# Reworking a three-helix minibinder against *Lonepinella* TusB

The trouble with this site is that it wants several kinds of chemistry at once. Greasy and aromatic target residues (W31, F84, P93, F95) sit among charged ones (R17, D26, E56, E89) and polar ones (Y3, S6, N7, Q21, Q94). A binder has to cover the first group without stranding the others. The target is tRNA 2-thiouridine synthesizing protein B from *Lonepinella*, and the sequence may be one domain of it.

Target sequence: MLYTFSNAQYSATELQRYFAQLTEQDAVVLWGDGVLLMVKQVALLQHVKKGYVMQEDLIARHLQQHPNLTLLKDHIQPINMTQFVTLTEQYSPQFAL

The binder is a 73-residue minibinder with three helices.

Starting binder sequence: MSKSVREKILKFLRRFQKNGFSPSEIYQNLRKTLEKYEKAAKSPSMSEEEKKALKKIEEPVKEMLKIIEKELQ

Modelled complex:
């Protein structure tokens, strides 16, 4: 499964429901406004083994040098659009949240 | 869509339902995501290669929407 997060705000209940379903065969992509989870949800993302964030969406929000990217270096890696396509093929099906 | 892909999607929908997600909730989220992809594809700053990549990302979402629509009937 590929879980894609694109909204700026999620409730704590929503996030717990979504992350509780993650298995080691699943991956997480943060894109659009969903890149704000990297800022807001460090503790939750530290439990993610296969996490990705759209670099273009970080740059658009001036987040590409945010210190949380260093804190999360083993959990979230920046990707481009071509890598995003590859992930949607590798972790099928996609669930957008 | 092949029967194998449909069976995979139905299996994952049942896993979501088992964890408290409704089919309607999943449907609305997928629709919102498809709208975001379509809006992004219209951006003048996006290259033709990037627009093609977005269309490949959209296809699985559209297929899943069709399956969920049938399950909601």
């Amino acid at each position: 499964m590929l879980y894609t997060f694109s909204n700026a705000q999620y409730s704590a209940t929503e996030l717990q429901r979504y992350f509780a379903q993650l298995t080691e065969q699943d991956a997480v992509v943060l894109w659009g406004d969903g890149v704000l989870l990297m800022v807001k949800q460090v503790a939750l993302l530290q439990h993610v083994k296969k996490g990705y964030v759209m670099q273009e969406d970080l740059i658009a929000r001036h987040l590409q040098q945010h210190p949380n990217l260093t804190l999360l270096k083993d959990h979230i890696q920046p990707i481009n659009m071509t890598q995003f396509v590859t992930l949607t093929e590798q972790y099928s099906p996609q669930f957008a949240l | 869509m092949s029967k194998s892909v449909r069976e995979k999607i139905l299996k994952f929908l049942r896993r979501f339902q088992k964890n408290g997600f409704s089919p309607s909730e999943i449907y609305q989220n997928l629709r919102k995501t498809l709208e975001k992809y379509e809006k992004a594809a219209k951006s003048p700053s996006m290259s033709e290669e990037e627009k093609k990549a977005l269309k490949k990302i959209e296809e699985p979402v559209k297929e899943m929407l069709k399956i969920i629509e049938k399950e909601l009937q």

Every structure and binding outcome here came out of a structure prediction model; nothing was measured. The starting binder had no reliable docked pose, so its contacts can't be described. Each mutant below was built on the current lead, meaning the best design up to that point.

## F16Q/K36E

F16 sat on helix 1 and K36 on helix 2. With no trustworthy pose for the start, their old contacts are unknown. What F16Q/K36E did, basically, was boost predicted binding, so it became the current lead. Q16 now hydrogen-bonded to the target's Y3 and lay against its F95, while E36 hydrogen-bonded to S6 and packed on W31. A likely reason is that both new side chains could hydrogen-bond to polar target residues while still resting on an aromatic ring.

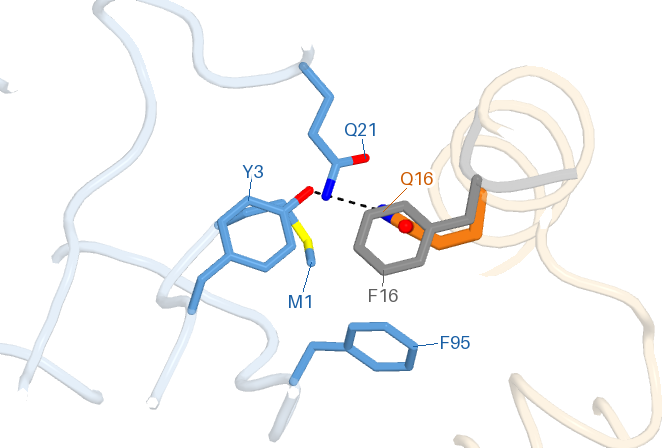
Close-up of F16Q, with the old side chain in gray, the new one in orange and the target's M1, Y3, Q21 and F95 in blue. In every panel, a dashed line is a polar contact in that particular model; only those that persist from model to model count as bonds in the text.

## Q16D/Y37F

Q16 held the Y3 hydrogen bond and the F95 packing just described. Y37, on helix 2, packed on the target's W31, F84 and Q94 and hydrogen-bonded to Q94. In comparison to the current lead, the binder carrying Q16D/Y37F showed a large predicted loss of affinity for the target, so the lead stayed put. The model no longer settled on a pose, leaving no new contacts to read. One plausible factor is that phenylalanine lacks the hydroxyl tyrosine had available for Q94.

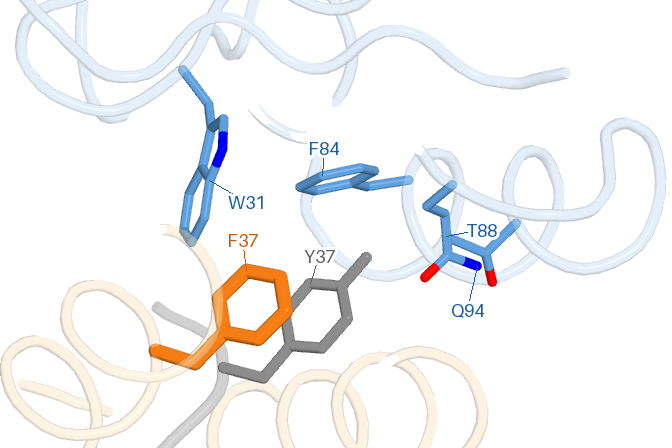
Close-up of Y37F, with the target's W31, F84, T88 and Q94.

## N19S/A40D

N19, near the end of helix 1, hydrogen-bonded to and packed on the target's Q21. A40, on helix 2, packed on W31. The binder with N19S/A40D was expected to bind the target less avidly than the current lead, and it was dropped. Its placement was too uncertain to give contacts. Serine is shorter than asparagine and has no amide, so it probably served Q21 less well.

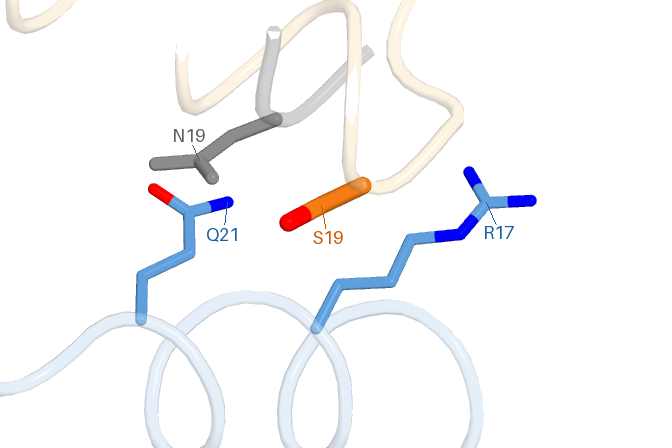
Close-up of N19S, with the target's R17 and Q21.

## F12L/A53T/E59K/V61I

F12 on helix 1 packed on the target's M1, P93 and F95. The other three were on helix 3: A53 only grazed V85, E59 had no lasting contact, and V61 packed on Q94. Once F12L/A53T/E59K/V61I was in the sequence, predicted affinity was much higher, and all four mutations were carried forward.

L12 kept only P93, I61 made just a light contact with Q94, and K59 still touched nothing steadily. T53, however, packed on V85 and E89. Elsewhere, the binder's K32 gained hydrogen bonds to S6 and N7, and T33 packed on Q94, while E50 lost M81. Threonine's larger side chain may explain the new contacts at 53, but the gain can't be assigned to any one mutation.

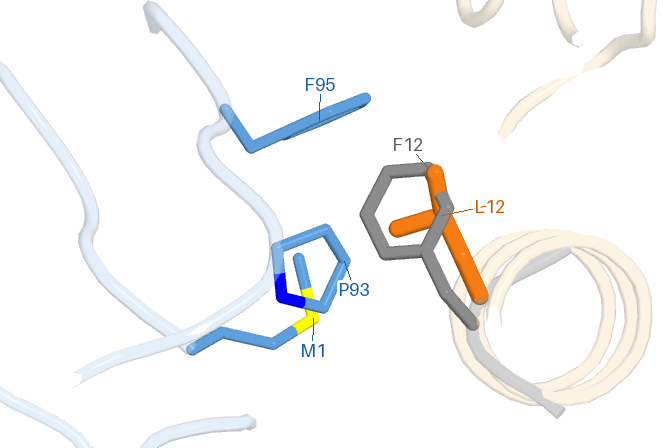
Close-up of F12L, with the target's M1, P93 and F95.

## E25Q/K32R

Both positions are on helix 2. E25 formed a salt bridge with the target's R17. K32 hydrogen-bonded to S6, N7 and the backbone of L97, and packed on A96. The binder bearing E25Q/K32R was predicted to stick to the target far worse than the current lead, which was kept. No dependable pose came back. Glutamine is neutral, so it could not have kept the charge pairing with R17, which probably hurt.

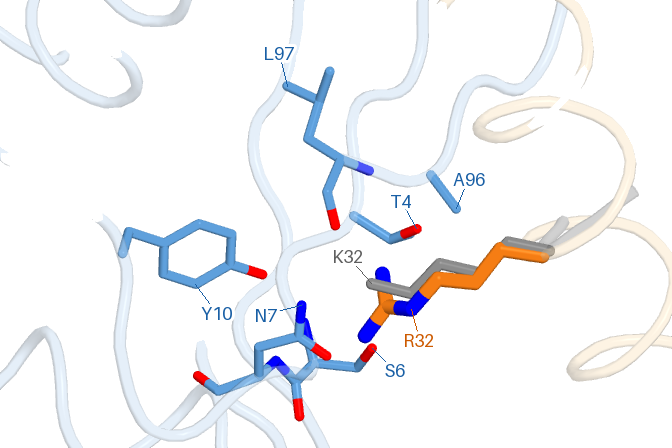
Close-up of K32R, the mutant laid onto the earlier design's pose, with the target's T4, S6, N7, Y10, A96 and L97.

## L30E/S45F

L30, on helix 2, packed on the target's F95. S45, in the loop before helix 3, hydrogen-bonded to E56. What L30E/S45F did, basically, was reduce predicted binding by a wide margin, and the lead was unchanged. E30 had only marginal contact with Q94 and F95, and F45 had nothing stable. N29 gained a hydrogen bond to the backbone of A96, but K32 lost S6, E50 lost V85 and T53 lost E89. A charged side chain is probably a poor replacement for leucine against the F95 ring.

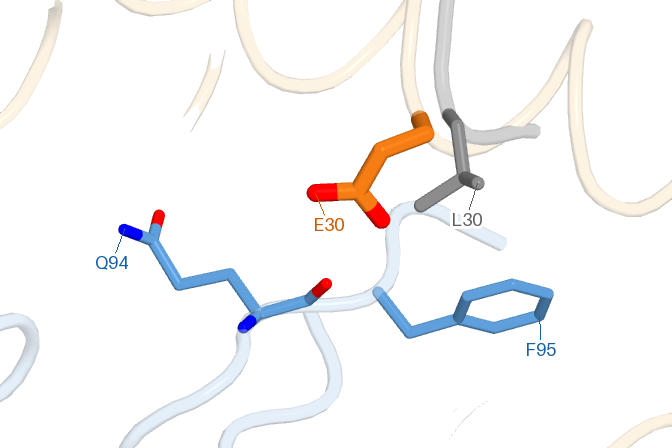
Close-up of L30E, with the target's Q94 and F95.

## R15Q/T53N

R15, on helix 1, formed a salt bridge with the target's D26, and T53 packed on V85 and E89. In comparison to the current lead, the binder carrying R15Q/T53N showed a large predicted loss of affinity for the target and was set aside. Q15 found no lasting partner, N53 made only weak contact with V85 and E89, and S45 lost its hydrogen bond to E56. The likeliest cost is at 15, where neutral glutamine cannot form a salt bridge with D26.

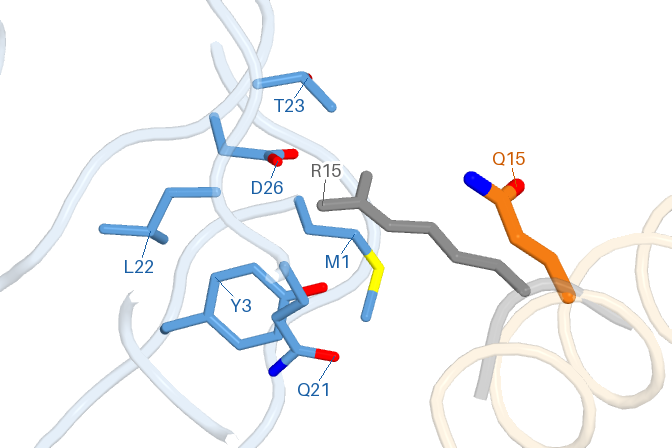
Close-up of R15Q, with the target's M1, Y3, Q21, L22, T23 and D26.

## R15L/E25H/L30F/A40F

This mutant altered four contact positions: R15 (salt bridge with the target's D26), E25 (salt bridge with R17), L30 (packed on F95) and A40 (packed on W31). The binder with R15L/E25H/L30F/A40F was expected to bind the target far less avidly than the current lead, which stood. The prediction offered no pose firm enough to interpret. Neither leucine nor histidine can supply the charge its predecessor used, so losing both salt bridges is a reasonable suspect.

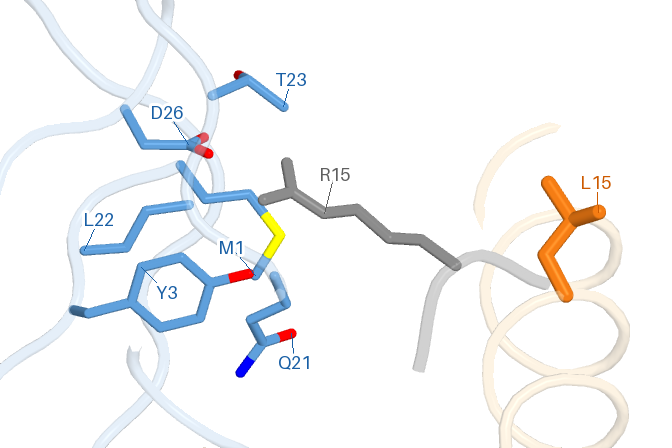
Close-up of R15L, the mutant laid onto the earlier design's pose, with the target's M1, Y3, Q21, L22, T23 and D26.

## G20A/S45N

G20, in the loop after helix 1, came only marginally near the target's R17. S45 hydrogen-bonded to E56. Once G20A/S45N was in the sequence, predicted affinity was much lower, and neither mutation was kept. The binding mode became uncertain, so the contacts don't say which change mattered. Glycine allows backbone shapes that alanine resists, so G20 may have mattered more to the loop than to the target.

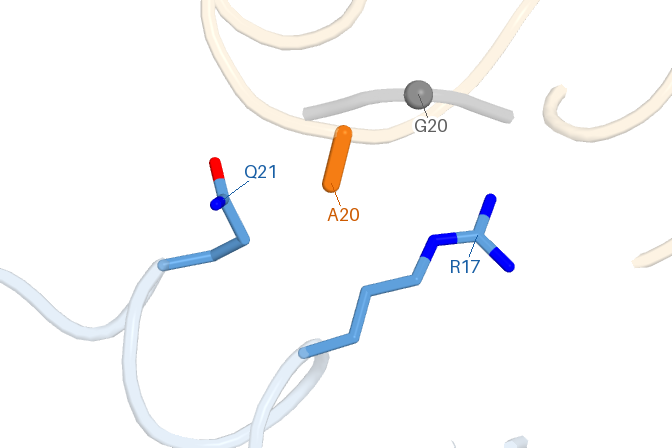
Close-up of G20A, with the target's R17 and Q21.

## Q17R/M64D

Q17, on helix 1, had no steady target contact, while M64, on helix 3, packed on the target's P93. The binder bearing Q17R/M64D was predicted to stick to the target far worse than the current lead, so the lead remained. No usable pose emerged. Aspartate is charged and shorter than methionine, which probably made it a bad match for P93.

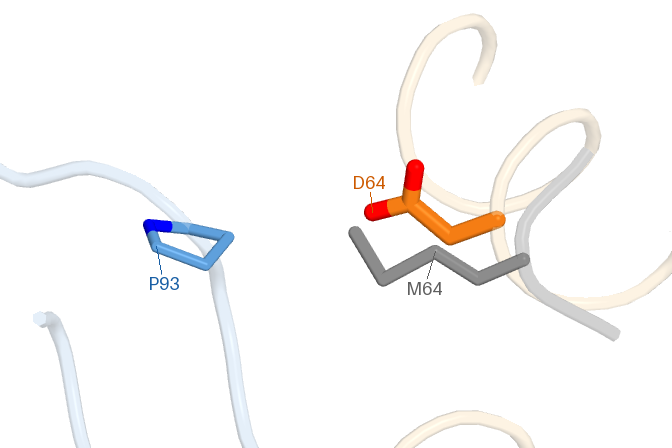
Close-up of M64D, the mutant laid onto the earlier design's pose, with the target's P93.

## T33L/S45M

T33, on helix 2, packed on the target's Q94 and hydrogen-bonded to the backbone of A96. S45 had its hydrogen bond to E56. What T33L/S45M did, basically, was cut predicted binding sharply, and it was rejected. L33 packed on Q94 and A96, and M45 skimmed E56 and M81. N29 picked up a hydrogen bond to the backbone of A96, but Y37 lost T88 and M64 lost P93. Both replacements are nonpolar, so neither could keep the hydrogen bond its predecessor made, which probably outweighed the extra grease.

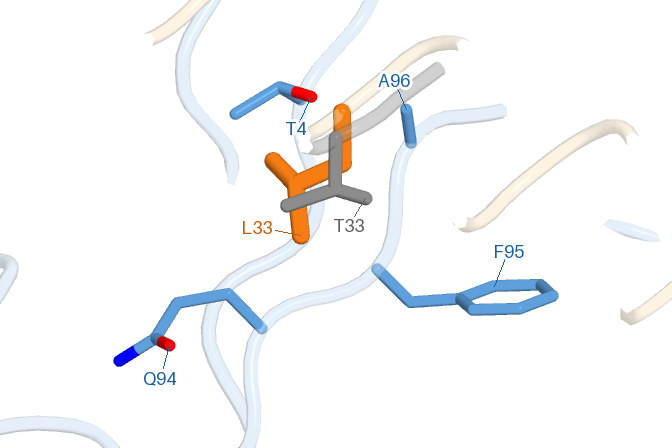
Close-up of T33L, with the target's T4, Q94, F95 and A96.

## R15G/E50A

R15 paired with the target's D26. E50, on helix 3, hydrogen-bonded to T82 and packed on T82 and V85. In comparison to the current lead, the binder carrying R15G/E50A showed a large predicted loss of affinity for the target, and the lead carried on. G15 reached nothing steadily, and A50 packed on M81 instead. K32 lost S6, Y37 lost T88 and T53 lost E89. Both mutations removed the group that had made the polar contact, the likely source of the loss.

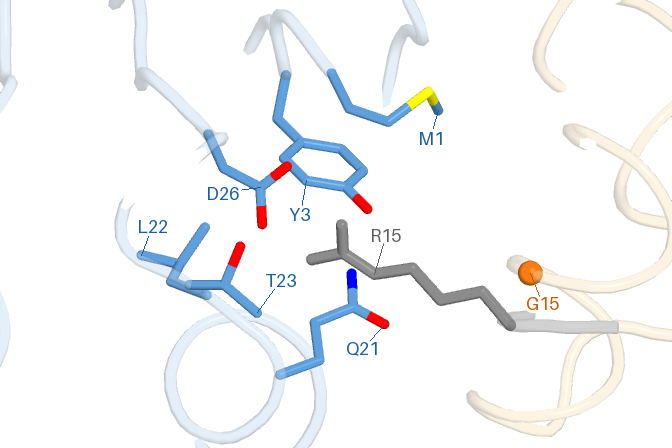
Close-up of R15G, with the target's M1, Y3, Q21, L22, T23 and D26.

## F21M/I57V

F21, in the loop after helix 1, packed on the target's Y18, Q21, F95 and L97. I57, on helix 3, packed on T88. The binder with F21M/I57V was expected to bind the target more avidly than the current lead, so both mutations were carried forward. M21 kept Y18 and F95, V57 touched Q94 as well as T88, and N29 hydrogen-bonded to the backbone of A96. That N29 bond also appeared in two much weaker mutants, so it can't be the whole story. Methionine's flexibility may have helped it settle, but the contacts don't settle the question.

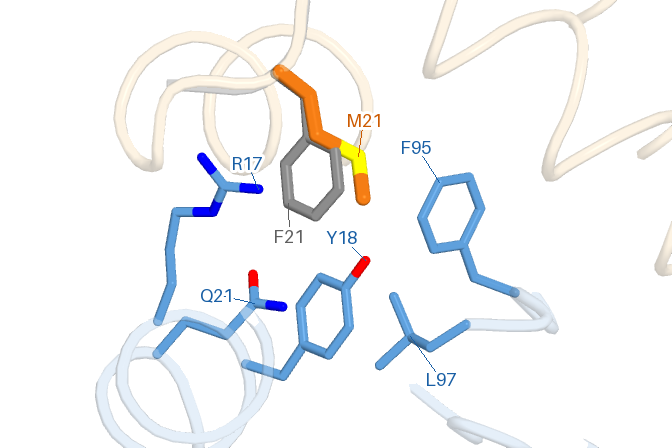
Close-up of F21M, with the target's R17, Y18, Q21, F95 and L97.

## E58I/E71Y

Both residues were on helix 3, and neither had a steady contact with the target. Once E58I/E71Y was in the sequence, predicted affinity was much lower, and the lead was retained. I58 and Y71 had no steady contact either, yet the binder docked in a different pose. Direct contacts don't explain that. Possibly, swapping two charged residues for greasier ones made other placements more attractive.

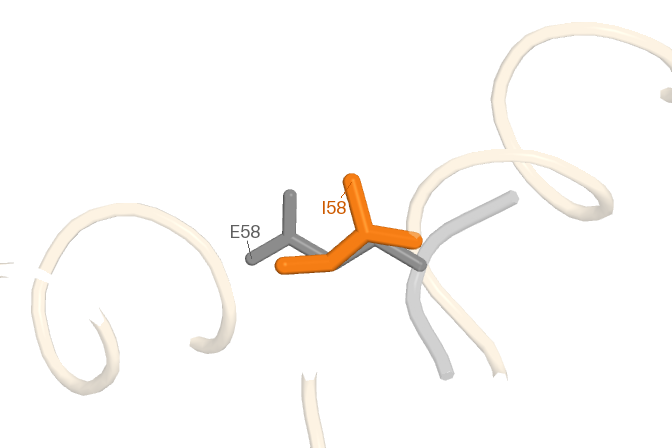
Close-up of E58I, the old binder laid onto the new pose, with no target residue near enough to be drawn.

## Q16R/K32L

Q16 now hydrogen-bonded to the target's Y3 and Q21 and packed on F95. K32 still bonded to S6, N7 and the backbone of L97, and packed on A96. The binder bearing Q16R/K32L was predicted to stick to the target far worse than the current lead, so both original residues stayed. The model gave no pose worth reading. Leucine cannot hydrogen-bond through its side chain, so K32's polar contacts would have gone unreplaced.

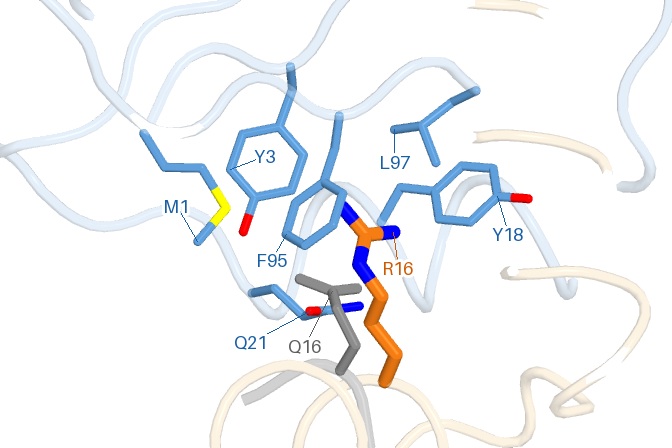
Close-up of Q16R, with the target's M1, Y3, Y18, Q21, F95 and L97.

## M21F/L30F/T33I/L54N

M21 packed on the target's Y18 and F95, L30 on F95, and L54, on helix 3, on T88. T33 packed on Q94 and hydrogen-bonded to the backbone of A96. What M21F/L30F/T33I/L54N did, basically, was weaken predicted binding heavily, and the lead kept its place. No clear pose survived. Isoleucine, like the leucine tried earlier at 33, has no hydroxyl to bond with A96, one probable cost among four changes.

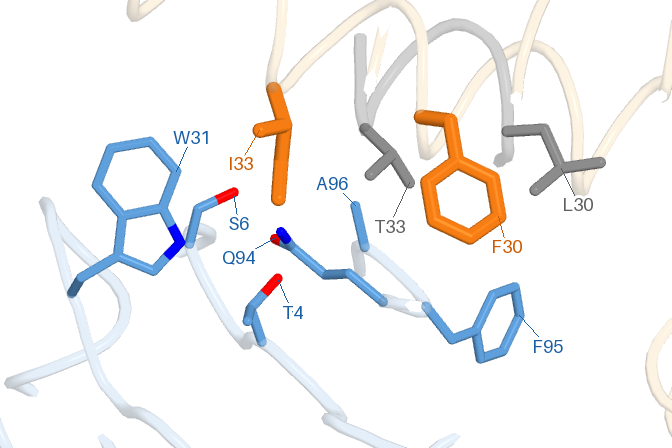
Close-up of T33I and L30F, with the target's T4, S6, W31, Q94, F95 and A96.

## E50R/I61L

E50 hydrogen-bonded to the target's T82 and packed on T82 and V85, while I61 only brushed Q94. In comparison to the current lead, the binder carrying E50R/I61L showed a large predicted loss of affinity for the target and was not adopted. The binder moved to a different pose, where R50 hydrogen-bonded to the backbone of I59 and A60 and packed on H62. L61 held nothing firmly. Reversing the charge at 50 probably disfavored the original placement.

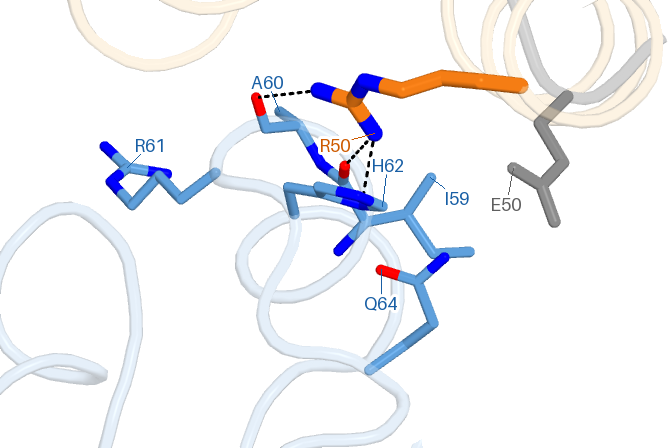
Close-up of E50R, the old binder laid onto the new pose, with the target's I59, A60, R61, H62 and Q64.

## N19S/K32Y

N19 hydrogen-bonded to and packed on the target's Q21. K32 held S6, N7, A96 and the backbone of L97. The binder with N19S/K32Y was expected to bind the target far less avidly than the current lead, which was left as it was. The pose shifted: Y32 hydrogen-bonded to and packed on D33, and S19 had only faint contact with R17 and F95. M21 lost Y18, E36 lost S6 and Y37 lost T88. Tyrosine is bulky and uncharged, so it probably could not fill lysine's place.

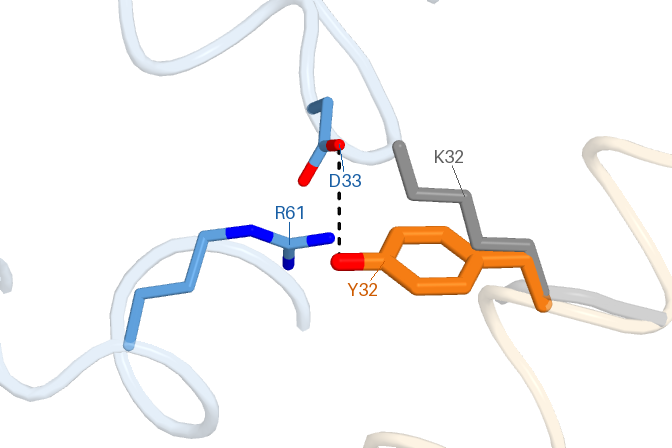
Close-up of K32Y, the old binder laid onto the new pose, with the target's D33 and R61.

## The best design

The best design overall was the F21M/I57V mutant, which also carried F16Q, K36E, F12L, A53T, E59K and V61I. It was predicted to bind far better than the start, with a confident interface.

Final binder sequence: MSKSVREKILKLLRRQQKNGMSPSEIYQNLRKTLEEYEKAAKSPSMSEEEKKTLKKVEKPIKEMLKIIEKELQ

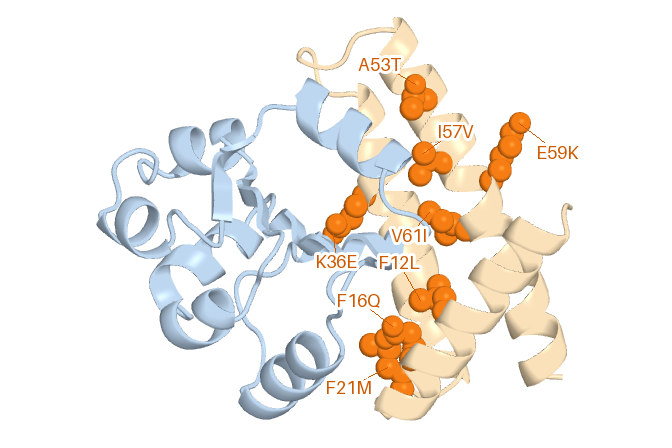
The whole final complex, with the target in pale blue, the binder in pale orange and the side chains that differ from the start as orange spheres.

## What this target wants from a binder

Mutations always arrived in groups, so these lessons are what the predictions favor, not isolated effects.

On helix 1, the predictions favor a positive charge at 15 to pair with the target's D26; glutamine, leucine and glycine all came with large losses. Position 16 looks best neutral and polar, as glutamine, since aspartate and arginine both appeared in much weaker mutants. Asparagine at 19 suits Q21, and serine was in a losing mutant twice.

Helix 2 carries much of the interface. Lysine at 32 reaches S6, N7 and L97, and arginine, leucine and tyrosine all accompanied large losses. Threonine at 33 combines packing on Q94 with a hydrogen bond to A96's backbone, which greasy replacements could not keep. Leucine at 30 suits F95 better than glutamate or, apparently, phenylalanine. Tyrosine at 37 spans W31, F84, T88 and Q94, with glutamate at 36 and a small alanine at 40 also against W31.

In the loops and helix 3, the favored set is methionine at 21, serine at 45 for E56, glutamate at 50 for T82, threonine at 53, leucine at 54 and valine at 57. The evidence for 53, 54 and 57 is thinner.

What to avoid is trading a polar or charged partner for grease, putting charge where a nonpolar side chain packs, and assuming that residues without contacts are free to change. E58I/E71Y touched nothing steadily, yet the predicted pose still changed.